Biochemist: The target is a bacterial CHASE3 domain-containing protein, and the binder is an antibody Fv.

The target sequence is: MRSEPIMSFENKLWYYQLTVVFSVLFALLGFSYNVWRMEVSEQNNNIRTASFEILINLASLEQIIYTAHYDDDFQAGSPRKGWVLVGLISDLSTLTDTDVAEKADKLKLQWAAGWDQVGHEQAAVDDMSKAIDEVRIALKQLLASLD

The starting Fv is: VH: QVQLQQSDAELVKPGASVKISCKASGYDFLDYAIHWVKQKPEQGLEWIGYIFAAIDLIKYNEKFKGKATLTADKSSSTAYMQLNSLTSEDSAVYFCKMSKGGYWGQGTTLTVSS VL: DIVMTQSQKFMSTSLGNRVSVTCKASQNIRTFLAWFQQKPGQSPKTLIYSASTRHSGVPDRFTGSGSGTDFTLTINNVQSEDLAEYFCQQSASEPPTFGGGTKLEIK

Predicted structure:
Amino acid sequence: MRSEPIMSFENKLWYYQLTVVFSVLFALLGFSYNVWRMEVSEQNNNIRTASFEILINLASLEQIIYTAHYDDDFQAGSPRKGWVLVGLISDLSTLTDTDVAEKADKLKLQWAAGWDQVGHEQAAVDDMSKAIDEVRIALKQLLASLD
Amino acid sequence: QVQLQQSDAELVKPGASVKISCKASGYDFLDYAIHWVKQKPEQGLEWIGYIFAAIDLIKYNEKFKGKATLTADKSSSTAYMQLNSLTSEDSAVYFCKMSKGGYWGQGTTLTVSS
Amino acid sequence: DIVMTQSQKFMSTSLGNRVSVTCKASQNIRTFLAWFQQKPGQSPKTLIYSASTRHSGVPDRFTGSGSGTDFTLTINNVQSEDLAEYFCQQSASEPPTFGGGTKLEIK
Repeated sequence: MRSEPIMSFENKLWYYQLTVVFSVLFALLGFSYNVWRMEVSEQNNNIRTASFEILINLASLEQIIYTAHYDDDFQAGSPRKGWVLVGLISDLSTLTDTDVAEKADKLKLQWAAGWDQVGHEQAAVDDMSKAIDEVRIALKQLLASLD
Repeated sequence: QVQLQQSDAELVKPGASVKISCKASGYDFLDYAIHWVKQKPEQGLEWIGYIFAAIDLIKYNEKFKGKATLTADKSSSTAYMQLNSLTSEDSAVYFCKMSKGGYWGQGTTLTVSS
Repeated sequence: DIVMTQSQKFMSTSLGNRVSVTCKASQNIRTFLAWFQQKPGQSPKTLIYSASTRHSGVPDRFTGSGSGTDFTLTINNVQSEDLAEYFCQQSASEPPTFGGGTKLEIK
């Protein structure tokens, strides 16, 4: 005699309802995971965008310093432009992480101390290059940590 | 041609105030700071401070805080230094200078005499 | 404040000679040292910046040397137009400060 597992109507209904509840809970967990993944991906993209903008502005700042120091160009190497760039780098760094923001603040302080000297003092240029490199290193580490 | 033209010599009484001007030409006044320097024969040169008008940045030597006030008029490309409560110790030649290129004003002689 | 000391207030030399003006800082200023020339009745003129770099238009007979605390301006083959007062200035720390000056007399 083939014994088929016969479930009463109430057992079938209860088992069906349990299956539906479990399926709904599993779908909600899957949905919640997907929403969480999209938010993390969006945050990482925002960090990448801010980081690339900082890198561009660091290159522009470096060019201003070298033009002022080596090319002796009053207009192209004006320290006025450097003030705009360090302010922008500092503002953008708040959209990244704490380490980049700390290095960007150090860069701004280094600029504030030596901005008037970069046109003629090699040591001031070297100090600025070091501060710029520290921001670059912090950004490189941040970008490598993103998926 | 960068040029810094300072105001004429001043003869003033103790306790008065004076305002020395420094008009810049030949470059964009907002691109560089204007520094002020005091020269006395016995004491040599002393740095008073600077003004960077582009961002209203002013720095003073602590020795001259309260004595000197630096201002600028962006539209006329002119920096000003006001000296208050004048005494005989303030009698000197005062120079303005551009922060880049070694350009100096011709100097303004201040004589404080009773 | 960093004190800049020029120990010789007066120096006298003959045309064609070499003269050395010294400047000593009260603390290490690396290479943040400039030399200025001031002729009577004139504004100062920059000769040397960064301790050893000549400003454009400055003759090769002017050379700067030193780092840290001890600095020297050397004038080779002294000319009659070198009659002036020479000042050092540090820019390593605010406020920038000047040496007391050295007056060079010729003959």

Where is the site?

Structural biologist: It spans helices and loops, around target F74 to W83 and W115 to D127. Numbering is sequential along each chain, not by an antibody scheme. Binder residues are called heavy or light; the rest are the target's. Every structure here, and every gain, loss or tie, is a computational estimate rather than a measurement.

Biochemist: Light F32, in CDR-L1, rests on target Q117, E121, A123 and A124. Does F32L strengthen or weaken the complex?

Structural biologist: Weakens it greatly, by prediction. No reliable binding arrangement emerges, so I can only infer that leucine covers this patch less well than a flat ring.

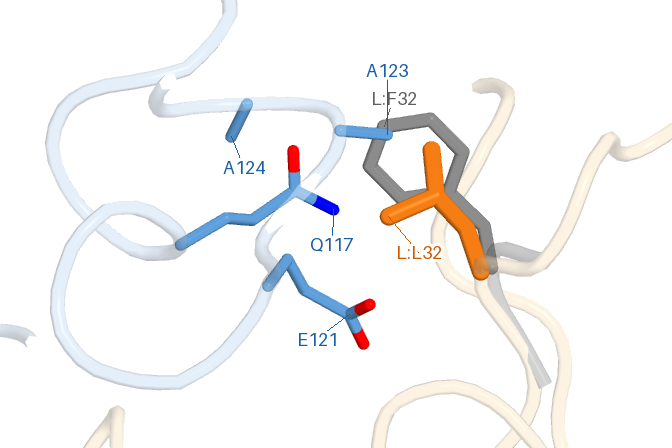
Light F32L is overlaid on the parent's pose, with the old side chain gray, the new one orange, and target Q117, E121, A123 and A124 blue. Dashes in these pictures mark polar contacts in a single prediction; the discussion ignores those that don't recur across predictions.

Biochemist: Heavy F52, in CDR-H2, lies against target R80, W83 and W115. Judge F52W: does binding drop?

Structural biologist: Yes, predicted binding drops sharply, and the Fv cannot be placed with confidence. The larger indole may not fit among those bulky side chains.

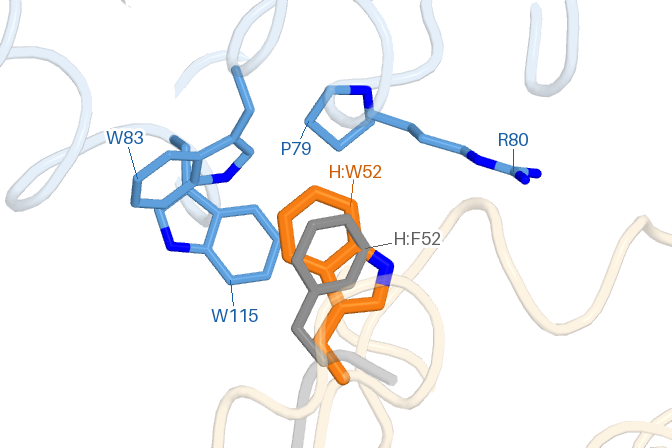
Heavy F52W is shown with target P79, R80, W83 and W115.

Biochemist: Heavy K100, in CDR-H3, forms a salt bridge with target D72, touches F74 and hydrogen-bonds to the A68 and G119 backbones. In what direction, if any, would K100G move binding?

Structural biologist: Upward, in the prediction, so this becomes the parent sequence. The glycine backbone hydrogen-bonds to target D116, while heavy Y32, F52 and S99 gain packing on S78, P79 and W115, respectively. Some hydrogen bonds go, including heavy S99's to D116. Glycine may let the loop settle closer, outweighing the lysine's contacts.

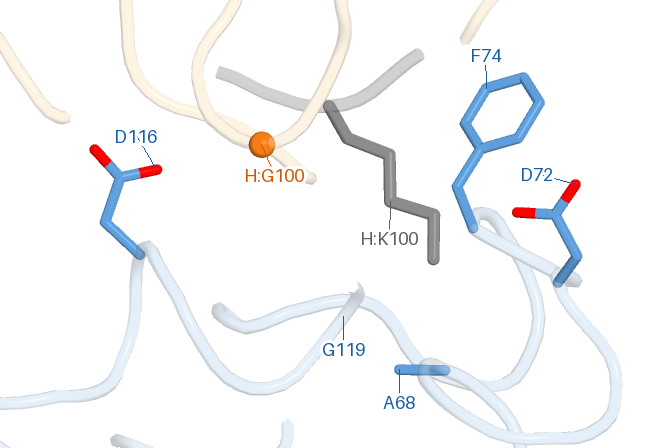
Heavy K100G is shown with target A68, D72, F74, D116 and G119.

Biochemist: Heavy A54, in CDR-H2, touches target R80. Will the target be bound less tightly after A54S?

Structural biologist: No, about equally tightly, as modelled, so the parent keeps alanine. Serine still touches R80, and its hydroxyl apparently adds nothing.

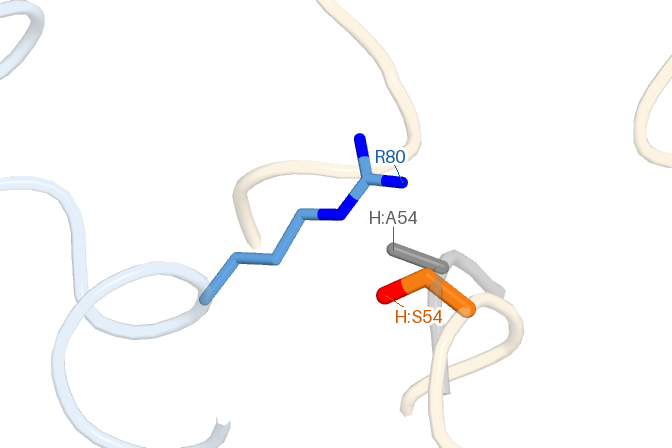
Heavy A54S is shown beside target R80.

Biochemist: In CDR-H1, heavy Y27 touches target F74, while heavy Y32 hydrogen-bonds to the F74 backbone and lies against F74, S78 and P79. Do Y27S and Y32A together strengthen or weaken the complex?

Structural biologist: They weaken the predicted complex severely. Neither new residue keeps a stable contact, the Fv shifts, and heavy G100 loses its bond to D116. The rings probably brace this edge of the interface, though I cannot apportion the blame.

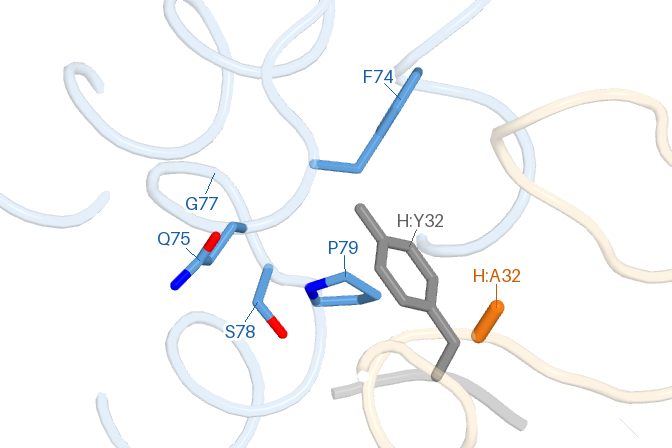
Heavy Y32A is shown with target F74, Q75, G77, S78 and P79.

Biochemist: Return to light F32, on target Q117, E121, A123 and A124. Judge F32Q: does binding drop?

Structural biologist: Yes, computed binding drops. Glutamine hydrogen-bonds to Q117 and touches E121 and A123, but loses A124. Light S50 and S91 also gain hydrogen bonds, yet these seem a poor trade for the ring's broad packing.

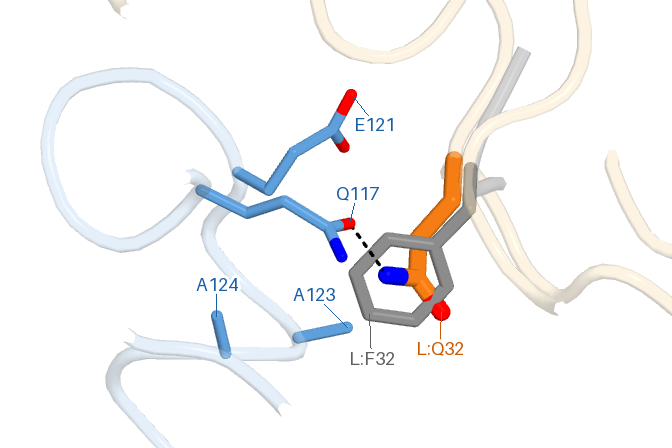
Light F32Q is shown with target Q117, E121, A123 and A124.

Biochemist: Light S50, in CDR-L2, hydrogen-bonds to target E121. Which way, if any, would S50R move binding?

Structural biologist: Steeply downward, by prediction, with no trustworthy placement of the Fv. Arginine near glutamate sounds attractive, but there may be room only for a short side chain.

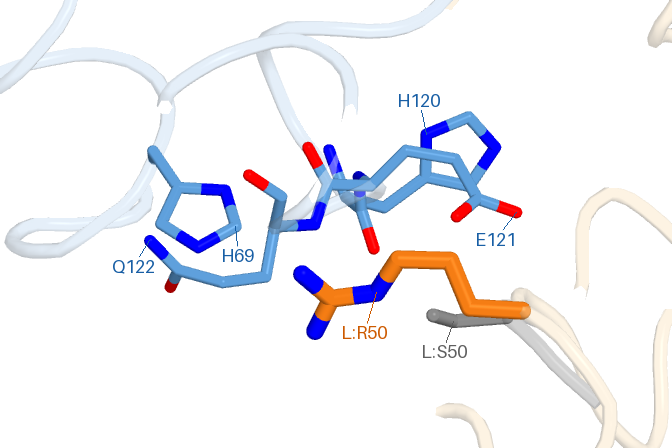
Light S50R is overlaid on the parent's pose, with target H69, H120, E121 and Q122.

Biochemist: Light L33, in CDR-L1, only grazes target E121. Will the target be bound less tightly after L33Y?

Structural biologist: Yes, far less tightly, as modelled. Tyrosine also just grazes E121, and light S91 loses its packing on Q117. That hardly explains so large a loss; perhaps the bigger residue distorts the loop from within.

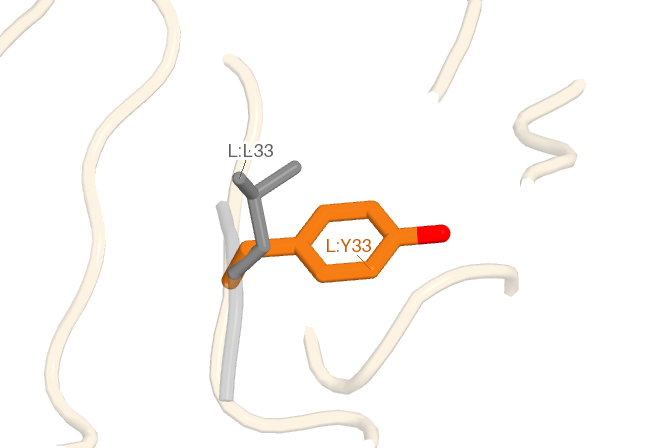
Light L33Y is shown with no target residue close enough to draw.

Biochemist: Heavy I55, in CDR-H2, touches target W83, and light F32 covers its patch from Q117 to A124. Do heavy I55V and light F32Y together strengthen or weaken the complex?

Structural biologist: Neither, by prediction, so the parent stands. Valine still reaches W83, and tyrosine keeps the ring's contacts while hydrogen-bonding to the A124 backbone. Both seem to preserve the packing that matters.

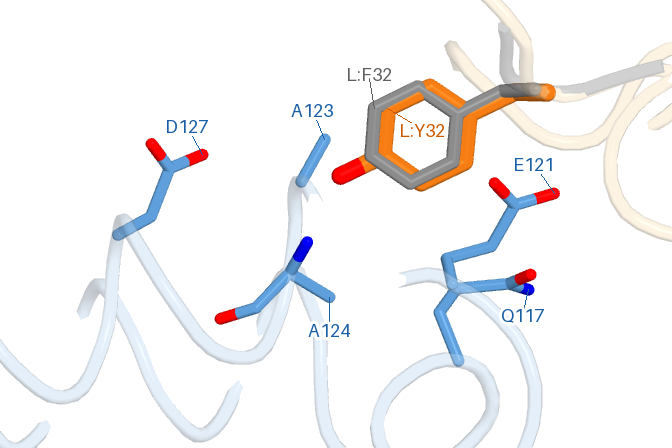
Light F32Y is shown with target Q117, E121, A123, A124 and D127.

Biochemist: Heavy A54 still sits against target R80. In what direction, if any, would A54G move binding?

Structural biologist: Upward, as computed, and A54G joins K100G in the parent sequence. Glycine scarcely brushes R80, so contacts don't explain the gain. It may allow a more comfortable turn than alanine or serine does.

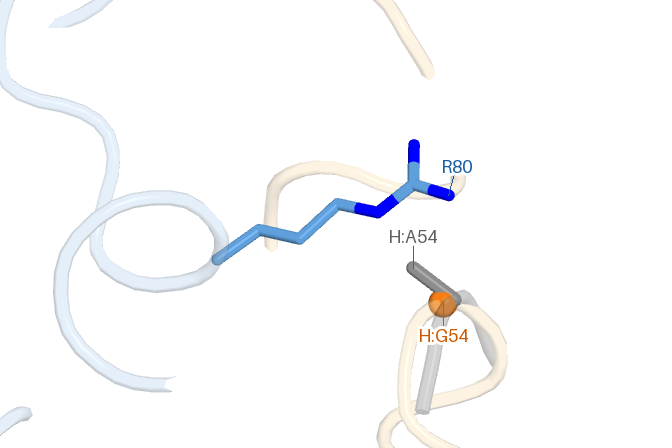
Heavy A54G is shown beside target R80.

Biochemist: With heavy I55 on target W83 and light F32 on its usual patch, will the target be bound less tightly after heavy I55M plus light F32V?

Structural biologist: Yes, less tightly, by prediction. Methionine keeps W83 and adds R80, but valine holds only E121. Losing the ring is the likelier cause, although this variant doesn't separate the changes.

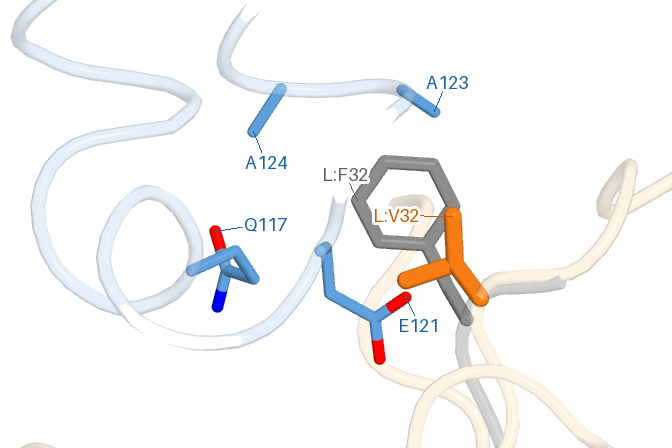
Light F32V is shown with target Q117, E121, A123 and A124.

Biochemist: Judge light F32L on the present parent, where the ring still covers Q117, E121, A123 and A124: does binding drop?

Structural biologist: Yes, predicted binding drops, though less drastically this time. Leucine reaches E121 and A123 but misses Q117 and A124, and light S50 loses its packing on E121. That supports the idea that this patch needs an aromatic face.

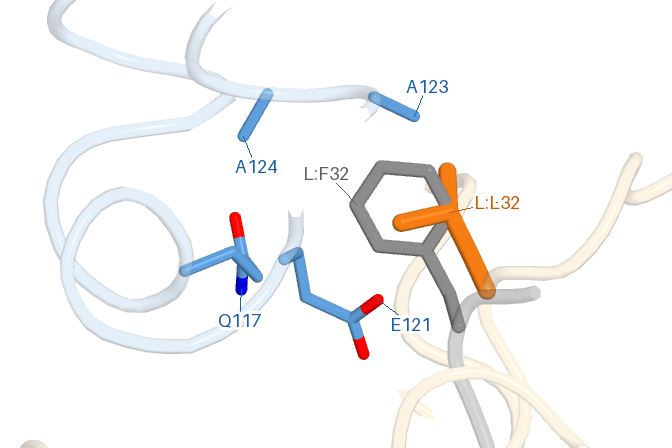
Light F32L is shown with target Q117, E121, A123 and A124.

Biochemist: Heavy I55 leans on target W83. Which way, if any, would I55V alone move binding?

Structural biologist: Modelled binding stays about where it is, and isoleucine is retained. Valine touches both W83 and R80, so the smaller branched side chain appears sufficient.

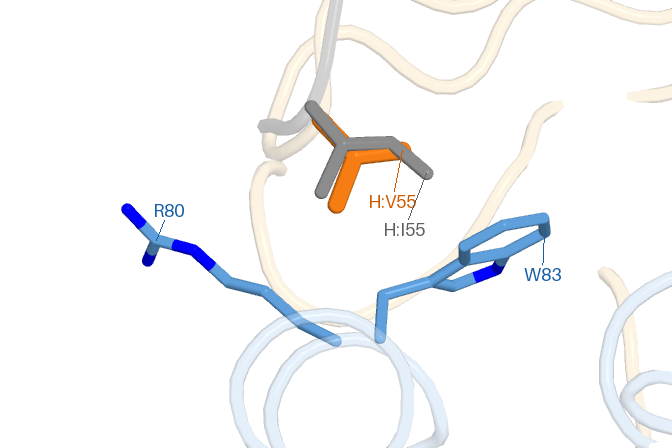
Heavy I55V is shown with target R80 and W83.

Biochemist: Heavy F52 now nestles among target P79, R80, W83 and W115. Will the target be bound less tightly after F52I?

Structural biologist: Yes, far less tightly, by prediction, with no dependable structure to inspect. Since tryptophan also fares badly, this pocket seems to need both phenylalanine's size and its flat shape.

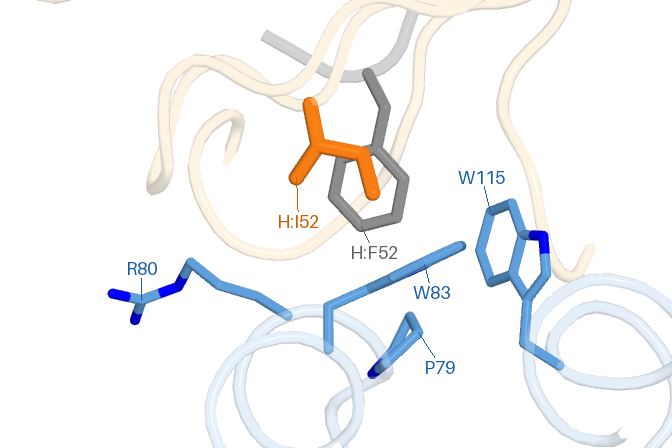
Heavy F52I is shown with target P79, R80, W83 and W115.

Biochemist: Back at heavy I55, against target W83, does I55F strengthen or weaken the complex?

Structural biologist: Weakens it greatly, as computed. The ring keeps W83 and adds V84, while light S91 gains a backbone hydrogen bond to Q117 and light S50 loses packing on E121. Those contacts don't explain the loss, though a rigid ring might crowd this spot.

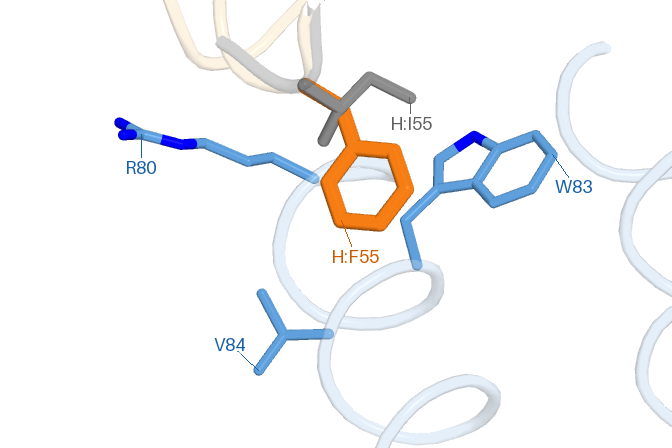
Heavy I55F is shown with target R80, W83 and V84.

Biochemist: Heavy G102, in CDR-H3, and light A92, in CDR-L3, make no lasting target contact. Judge heavy G102D with light A92E: does binding drop?

Structural biologist: No, predicted binding climbs, and both enter the parent sequence. Neither acid steadily touches the target, and light S50 loses packing on E121, so contacts offer no explanation. Loop shape or overall charge may matter, but neither change can be credited alone.

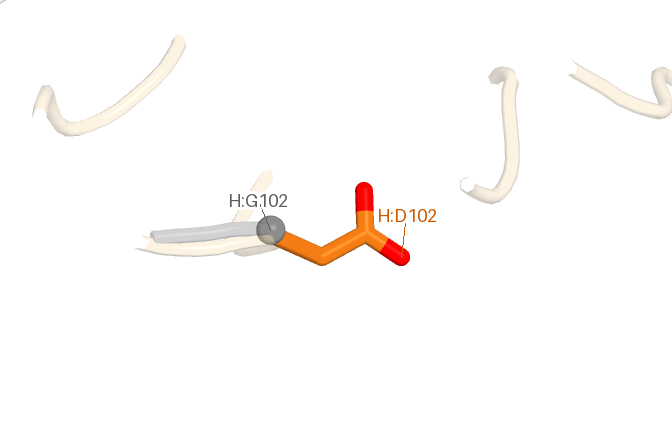
Heavy G102D is shown with no target residue close enough to draw.

Biochemist: Heavy Y50, in CDR-H2, rests on target W115, and light R30, in CDR-L1, forms a salt bridge with D127. In what direction, if any, would heavy Y50V plus light R30N move binding?

Structural biologist: Far downward, by prediction. Both contacts vanish, heavy F52 and L57 come off W83, and light T31 loses its hydrogen bond to E121. The shorter side chains seem to loosen both chains' grip, in unknown shares.

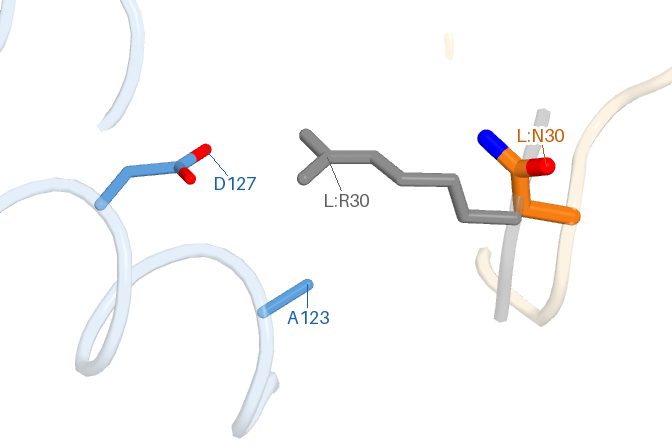
Light R30N is shown with target A123 and D127.

Biochemist: Which design comes out best overall?

Structural biologist: The one carrying heavy A54G, K100G and G102D with light A92E. It is predicted to bind far better than the start, with a confidently modelled interface.

Its sequence is: VH: QVQLQQSDAELVKPGASVKISCKASGYDFLDYAIHWVKQKPEQGLEWIGYIFAGIDLIKYNEKFKGKATLTADKSSSTAYMQLNSLTSEDSAVYFCKMSGGDYWGQGTTLTVSS VL: DIVMTQSQKFMSTSLGNRVSVTCKASQNIRTFLAWFQQKPGQSPKTLIYSASTRHSGVPDRFTGSGSGTDFTLTINNVQSEDLAEYFCQQSESEPPTFGGGTKLEIK

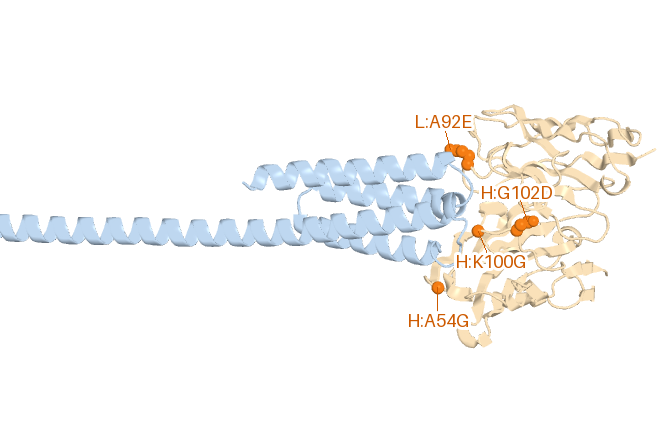
The whole final complex is shown with the target pale blue, the binder pale orange and side chains that differ from the start as orange spheres.

Biochemist: So what does this target want from a binder?

Structural biologist: The predictions favor well-fitted aromatic rings: phenylalanine at heavy 52, among target P79, R80, W83 and W115, and phenylalanine or probably tyrosine at light 32, across Q117, E121, A123 and A124. They favor isoleucine or valine at heavy 55 against W83, and a small hydrogen-bonding serine at light 50 beside E121. Paired changes also argue for keeping heavy Y27 and Y32 near F74, heavy Y50 on W115, and light R30 opposite D127.

The predicted gains come from around those anchors: glycine at heavy 54 and 100, and acids together at heavy 102 and light 92. The predictions advise against removing the anchoring rings or adding much bulk at heavy 52, heavy 55, light 33 or light 50, even where a new contact looks tempting.